Student: The target is a type III toxin-antitoxin system CptIN family toxin from Mycoplasma anserisalpingitidis: MKVKEGYCYHIKDEFFIKFDSQNLLINKEDNGYRPHFYAIRDFENNEILWMIPISSRIKKYKKIMNDKFSKFNRCNTIVIGEFAHRQRAFLIQNAFPIKETYIDHIHVI

The starting nanobody, numbered sequentially along the chain, is: QVQLVESGGGLVQAGGSLRLSCAASGSNFRILNSGWYRQAPGKERELVAAIFIGGSTNYADSVKGRFTISRDNAKNTVYLQMNSLKPEDTAVYYCNFNVLIIRSGRLVGDEYWGKGTPVTVSS

Computed backbone of the complex, before any changes:
């Protein structure tokens, strides 16, 4: 499978078992596996893909965004996007580097 | 790290059309969302149109049906096609990008604004 920047993927559970981080969100949300956005390949280490976890919990993350806007007049840690007319939260604050070997399959609409 | 180049503004008669473009250049970034804002003299800057990562669009009520936002991902360029222009569309138009950048070994979000493109619609 050839991975492309700008697409969403599902990541193998083994990654989340091997790597424990306070900022690493669990690989599931509600009744399904969390899709991850492949933002960019690292230019200094081409083995590294930068992944952003996606959430459907729009109300939760809009509240966090609004709080940051009221305190700092900006929010650069969360961005709302849309896929197939559904809003998604892109959780930049939880982005992480990963090797391609941990990508399981593309998240298809 | 990201530089924006705006073009396409100017003077046009009411009922006419203009196409604005805004190209982002640089290395190690990806555009997540883009949009156009405008500011008329003595008024606050307002959103005109936005296009999101998945291709969905959002328009101000005052421009719906007349303006169309589009993008060319290969060129990192966003366009605003403005048709049926009215004198009340007179403003400076600013493009805006929400981007993802690798900085100091981390992925961070950032926001970039164009310098502004004047549009004048005469009666």
């Amino acid at each position: 499978m050839k991975v492309k920047e700008g697409y969403c993927y599902h990541i193998k559970d083994e990654f989340f078992i091997k790597f424990d981080s306070q900022n690493l969100l669990i690989n599931k949300e509600d009744n399904g596996y969390r899709p991850h956005f492949y933002a960019i390949r690292d230019f200094e280490n081409n083995e590294i893909l930068w992944m952003i976890p996606i959430s459907s919990r729009i109300k939760k993350y809009k509240k966090i965004m609004n709080d940051k806007f009221s305190k700092f007049n900006r929010c650069n840690t969360i961005v709302i996007g849309e896929f197939a007319h559904r809003q998604r939260a892109f959780l930049i604050q939880n982005a992480f580097p990963i090797k391609e070997t941990y990508i399981d399959h593309i998240h298809v609409i | 790290q990201v530089q924006l180049v705006e073009s396409g503004g100017g003077l046009v008669q009411a009922g006419g059309s203009l196409r604005l473009s805004c190209a982002a250049s640089g290395s190690n970034f990806r555009i997540l969302n883009s949009g156009w804002y405008r500011q008329a003299p003595g008024k606050e800057r307002e959103l005109v149109a936005a296009i999101f990562i998945g291709g969905s669009t959002n328009y101000a009520d005052s421009v719906k049906g007349r303006f169309t936002i589009s993008r060319d991902n290969a060129k990192n360029t966003v366009y605003l096609q403005m048709n049926s222009l009215k004198p009340e569309d007179t403003a400076v138009y600013y493009c805006n990008f929400n981007v993802l950048i690798i900085r100091s070994g981390r992925l961070v979000g950032d926001e970039y604004w164009g310098k502004g493109t004047p549009v004048t619609v005469s009666s």

Tutor: All structures and binding outcomes here are predictions, with no affinity measurements behind them.

Student: What happens with Gly105Ile and Leu107Phe in CDR3? Gly105 grazes target Trp50, and Leu107 rests against target Trp50, Ile52 and Ala95.

Tutor: Predicted affinity decreases, and no reliable bound arrangement emerges. Either larger side chain might crowd the area around Trp50, but their effects cannot be separated.

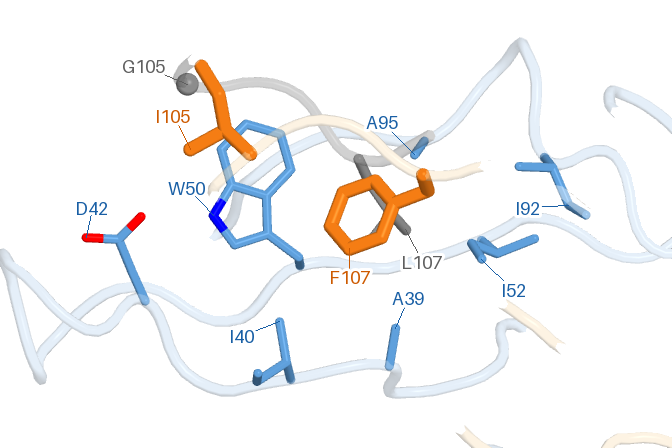
Gly105Ile and Leu107Phe near target Trp50, Ile52 and Ala95, with old side chains gray, new ones orange and target residues blue. Only one of the repeated predictions is pictured each time, with dashes for its possible hydrogen bonds; the text follows the consensus of the predictions, so the two can differ.

Student: And Asn28Leu with Arg30Ile, in CDR1? Asn28 touches target Phe43. Arg30 contacts target Glu5, Phe37 and Ala39, forming a salt bridge with Glu5 and a hydrogen bond to Ala39's backbone.

Tutor: Predicted binding is reduced. Two polar residues become hydrophobic, but the binder's placement is too uncertain to show which matters.

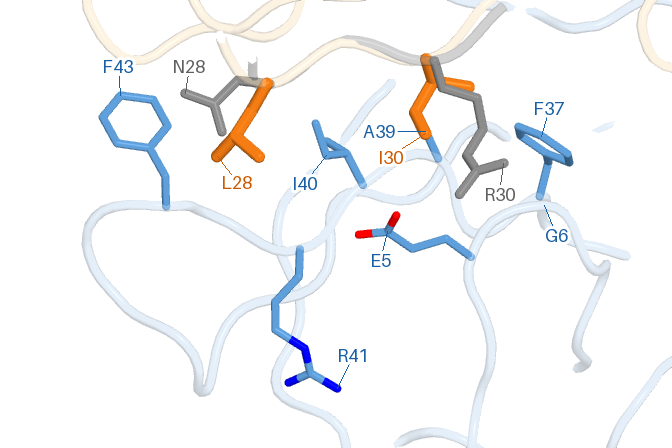
Asn28Leu and Arg30Ile near target Glu5, Phe37, Ala39 and Phe43.

Student: In CDR2, Ile53 lies against target Phe37 and Phe90. What does Ile53Gly do?

Tutor: The predicted effect is negative, with no dependable complex to inspect. Removing the side chain probably sacrifices a close hydrophobic fit against those rings.

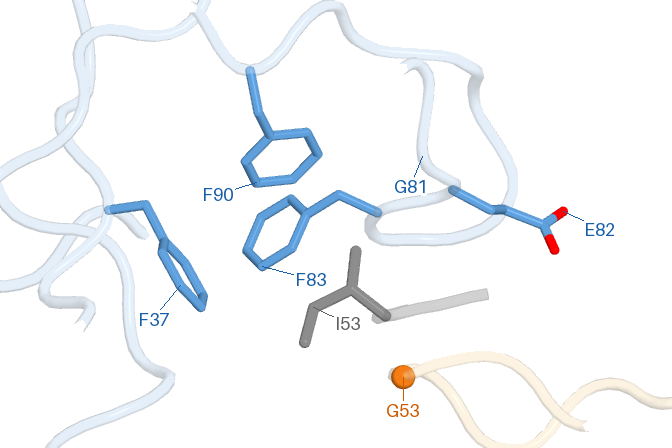
Ile53Gly beside target Phe37 and Phe90.

Student: Arg106 in CDR3 only brushes target Trp50. How does Arg106Tyr fare?

Tutor: Predicted affinity is lower, and the binding geometry is unresolved. Such a faint original contact does not explain the loss.

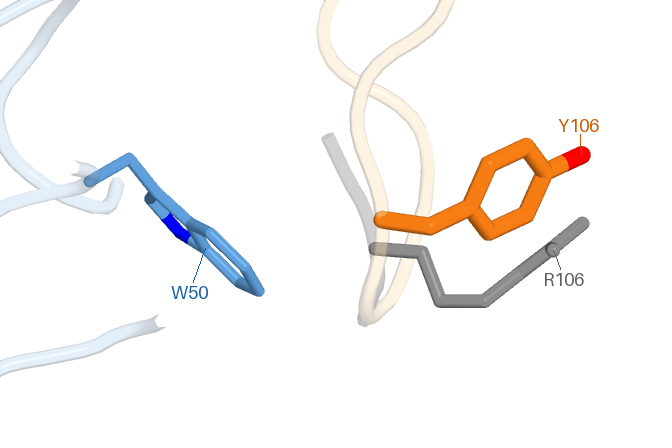
Arg106Tyr beside target Trp50.

Student: What about Arg30Gly, at the residue that pairs with target Glu5 and bonds to the backbone of target Ala39?

Tutor: Predicted binding is essentially unchanged, and the parent sequence stays. Gly30 just skims target Ala39 and Ile40. Binder Leu100 gains contact with Ala39, while binder Asn33 loses its hydrogen bond to target Ile80's backbone. The salt bridge seems dispensable, perhaps because it replaces favorable interactions with water.

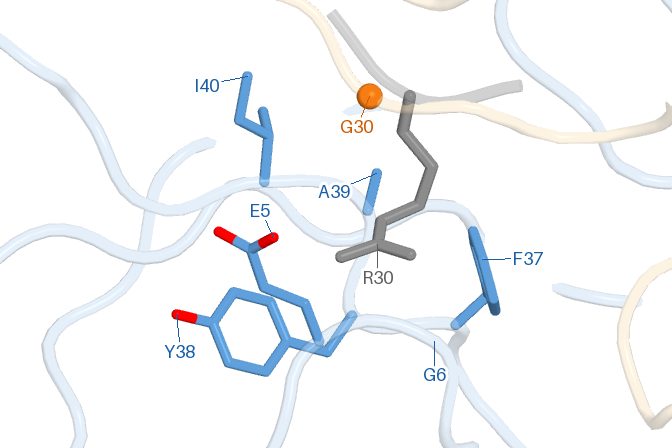
Arg30Gly near target Glu5, Phe37, Ala39 and Ile40.

Student: Its neighbor Phe29 makes marginal contact with target Ile40. Does Phe29Tyr matter?

Tutor: It is predicted to be tolerated, without displacing the parent sequence. Tyr29 lightly touches target Ile40 and Phe43, so the added hydroxyl probably has little to do.

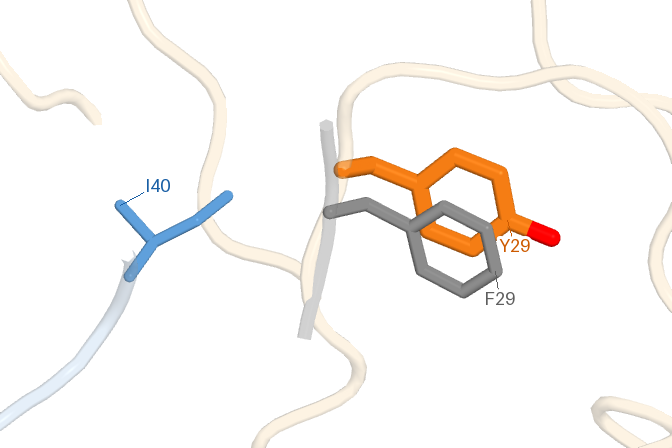
Phe29Tyr beside target Ile40.

Student: Suppose Asn28Pro is combined with Gly54Val. Asn28 meets target Phe43, and Gly54 in CDR2 shares a backbone-to-backbone hydrogen bond with target Glu82.

Tutor: This variant is predicted to be damaging and has no trustworthy docked structure. Proline restricts the backbone, and valine disfavors some turns open to glycine, so either could distort a loop.

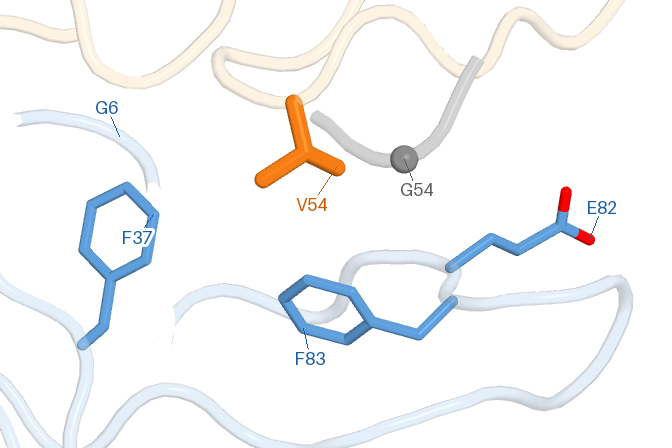
Gly54Val near target Glu82 and Phe83.

Student: What if Ile53Phe puts an aromatic ring at the position contacting target Phe37 and Phe90?

Tutor: Predicted affinity decreases, leaving the binder without a clear placement. Hydrophobicity alone appears insufficient, and the ring may not fit where isoleucine does.

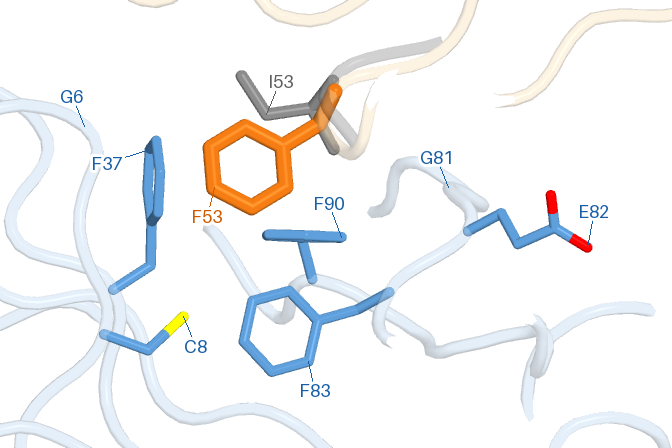
Ile53Phe near target Phe37, Phe83 and Phe90.

Student: And Ile53Ser, against those same two target rings?

Tutor: Predicted binding is reduced, again without a credible complex. Serine is small and polar. Together with glycine and phenylalanine, it suggests this site wants a medium-sized aliphatic side chain.

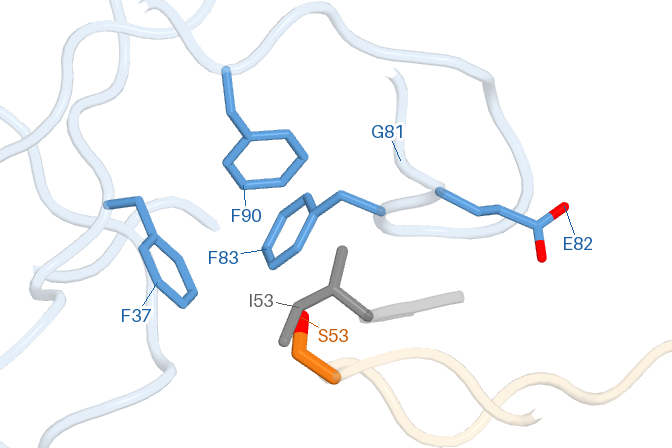
Ile53Ser beside target Phe37 and Phe90.

Student: Gly54 bonds to target Glu82 through its backbone. What follows from Gly54Ser?

Tutor: Predicted affinity is about the same, so the change is not kept. Ser54 hydrogen-bonds to Glu82's backbone and touches target Phe83. Binder Gly109 gains a backbone hydrogen bond to target Asn76, but binder Ser56 loses its bond to Glu82. These shifts may cancel.

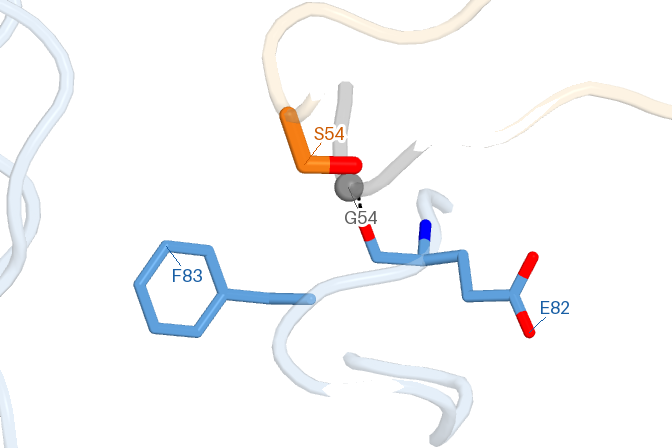
Gly54Ser beside target Glu82 and Phe83.

Student: How about Arg30Trp, replacing the arginine that reaches target Glu5, Phe37 and Ala39?

Tutor: The predicted effect is negative, and the new contacts cannot be read reliably. Since glycine is tolerated, tryptophan's rigid bulk is a likelier cause than the missing charge.

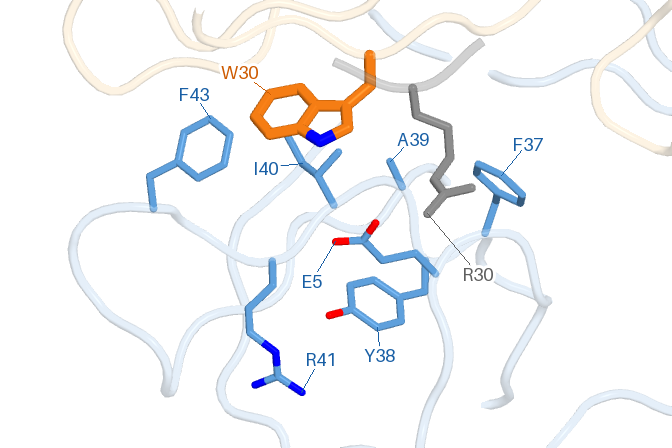
Arg30Trp near target Glu5, Phe37, Ala39 and Phe43.

Student: What do Leu100Ile and Asp110Glu do in CDR3? Leu100 sits against target Phe37, Ile52 and Ile92, while Asp110 has no consistent target contact.

Tutor: Predicted affinity increases, and this variant becomes the parent sequence. Ile100 contacts target Ala39, Ile40 and Ile92, and binder Leu32 now also reaches Ile92. Glu110 still has no regular partner. Branching closer to the backbone may suit this hydrophobic patch, though neither change is tested alone.

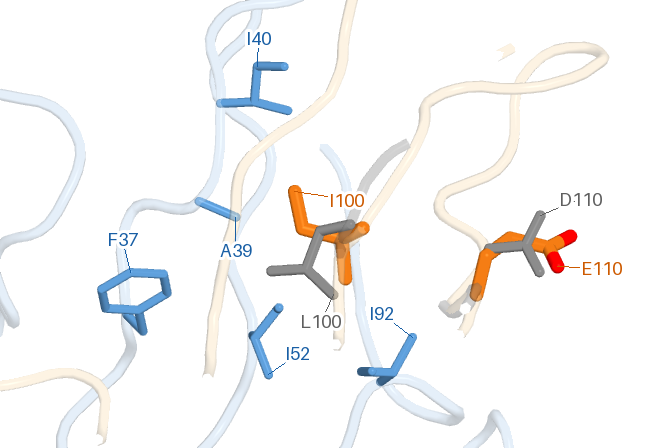
Leu100Ile and Asp110Glu, with target Phe37, Ala39, Ile40, Ile52 and Ile92.

Student: From there, what about Ile100Tyr with Leu107Met? Ile100 meets target Ala39, Ile40 and Ile92, and Leu107 meets target Trp50, Ile52 and Ala95.

Tutor: Predicted binding is effectively unchanged, and neither is carried forward. Tyr100 contacts target Phe37, Ala39 and Ile52 and hydrogen-bonds to Ala39's backbone. Met107 keeps leucine's partners and adds Ile92. However, binder Leu32 trades target Ile92 for Phe90, binder Arg30 trades Ala39 for Ile40, and binder Ile102 loses target Asp42. The packing seems redistributed with no net benefit.

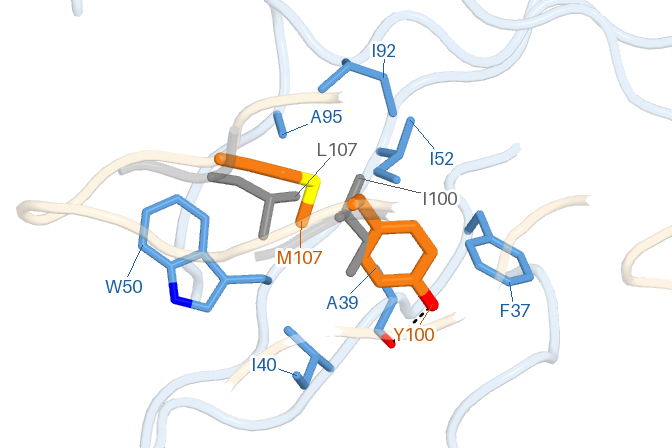
Ile100Tyr and Leu107Met near target Phe37, Ala39, Trp50, Ile52 and Ile92.

Student: The binder's Phe52, in CDR2, has only glancing contact with target Ile80, Gly81 and Glu82. What comes of Phe52Leu?

Tutor: Predicted binding is improved, so Leu52 joins the parent sequence. It settles against Gly81, while binder Asn33 gains contact with target Val79 and binder Ile53 with target Phe83. The smaller side chain probably lets the binder sit closer to this strand.

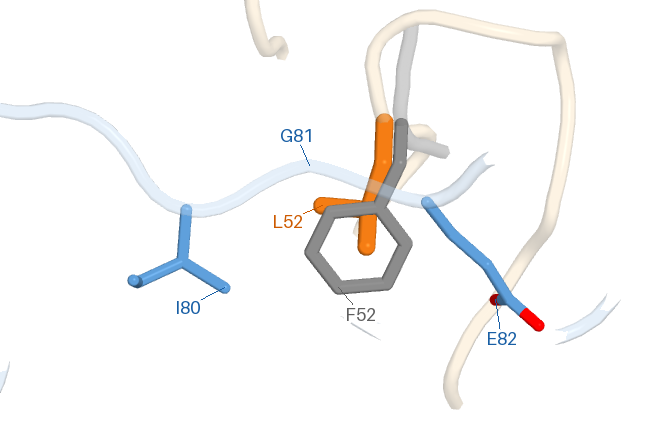
Phe52Leu beside target Ile80, Gly81 and Glu82.

Student: Asn33 in CDR1 touches target Val79 and hydrogen-bonds to the backbone of target Ile80. How does Asn33Leu compare?

Tutor: Predicted affinity is lower. Leu33 contacts Val79 and Phe83, but its side chain cannot form the hydrogen bond. Binder Leu52 shifts from target Gly81 to Phe83 and Phe90, and binder Leu32 loses Ile92. Leucine may cover a polar backbone group without satisfying it.

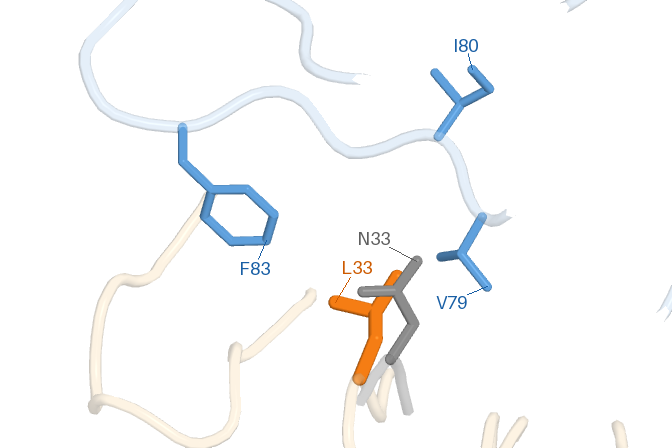
Asn33Leu near target Val79, Ile80 and Phe83.

Student: Glu111 in CDR3 makes slight contact with target Arg74. What is the effect of Glu111Ser?

Tutor: It is predicted to be advantageous and enters the parent sequence. Ser111 merely brushes target Asn76, so the contacts do not account for the gain.

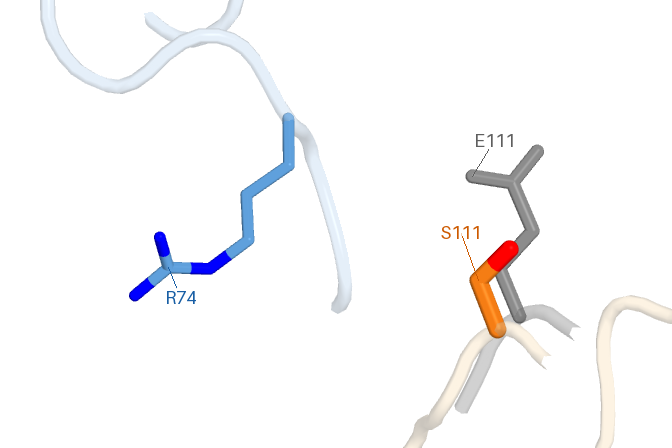
Glu111Ser beside target Arg74.

Student: With Ser111 present, Asn33 still bonds to target Ile80's backbone. What does Asn33Leu do in this setting?

Tutor: Predicted affinity decreases sharply. Leu33 touches target Val79, but the Ile80 bond is gone, and binder Ile53 loses both its backbone hydrogen bond with target Glu82 and its contact with Phe90. Asparagine may help align the neighboring loop with this strand.

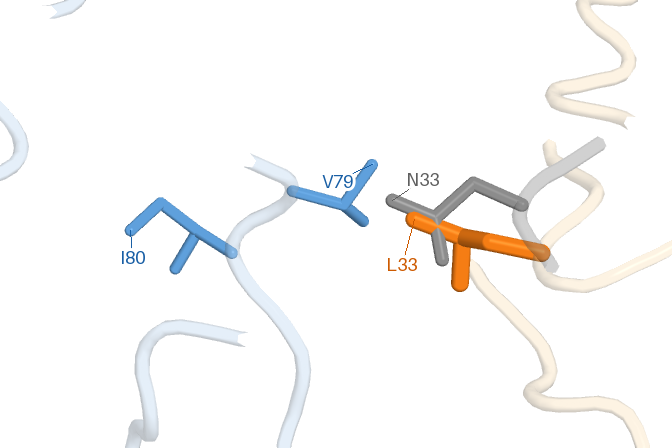
Asn33Leu beside target Val79 and Ile80.

Student: Which design is best overall?

Tutor: The one carrying Phe52Leu, Leu100Ile, Asp110Glu and Glu111Ser. Its predicted binding is greatly improved over the start, though confidence in the modelled interface is moderate.

Its sequence is: QVQLVESGGGLVQAGGSLRLSCAASGSNFRILNSGWYRQAPGKERELVAAILIGGSTNYADSVKGRFTISRDNAKNTVYLQMNSLKPEDTAVYYCNFNVIIIRSGRLVGESYWGKGTPVTVSS

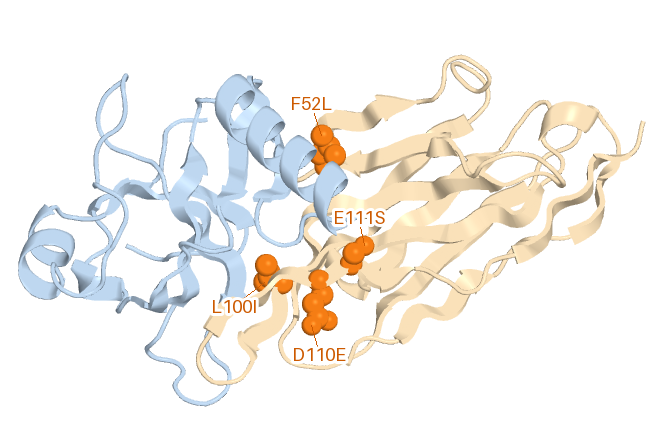
The whole final complex, with the target pale blue, the binder pale orange and side chains differing from the start as orange spheres.

Student: What does this target want from a binder?

Tutor: The predictions favor medium-sized aliphatic side chains on its hydrophobic surface. Binder Ile53 covers target Phe37 and Phe90, Leu52 fits against target Gly81, and Ile100 meets target Ala39, Ile40 and Ile92. Binder Leu32 and Ile102, never varied, add contacts with target Val79 and Trp50 respectively, and binder Leu107 covers target Trp50, Ile52 and Ala95.

They also favor polar partners along the target strand from Ile80 to Glu82, especially asparagine at binder position 33, accompanied by bonds to Glu82 from the binder's Ile53 backbone and Ser56. Arg30's salt bridge with target Glu5 appears optional.

On the binder, they argue against leucine at 33, tryptophan at 30, tyrosine at 106, and glycine, serine or phenylalanine at 53. Shape and backbone hydrogen bonding appear to count for more than added hydrophobic bulk.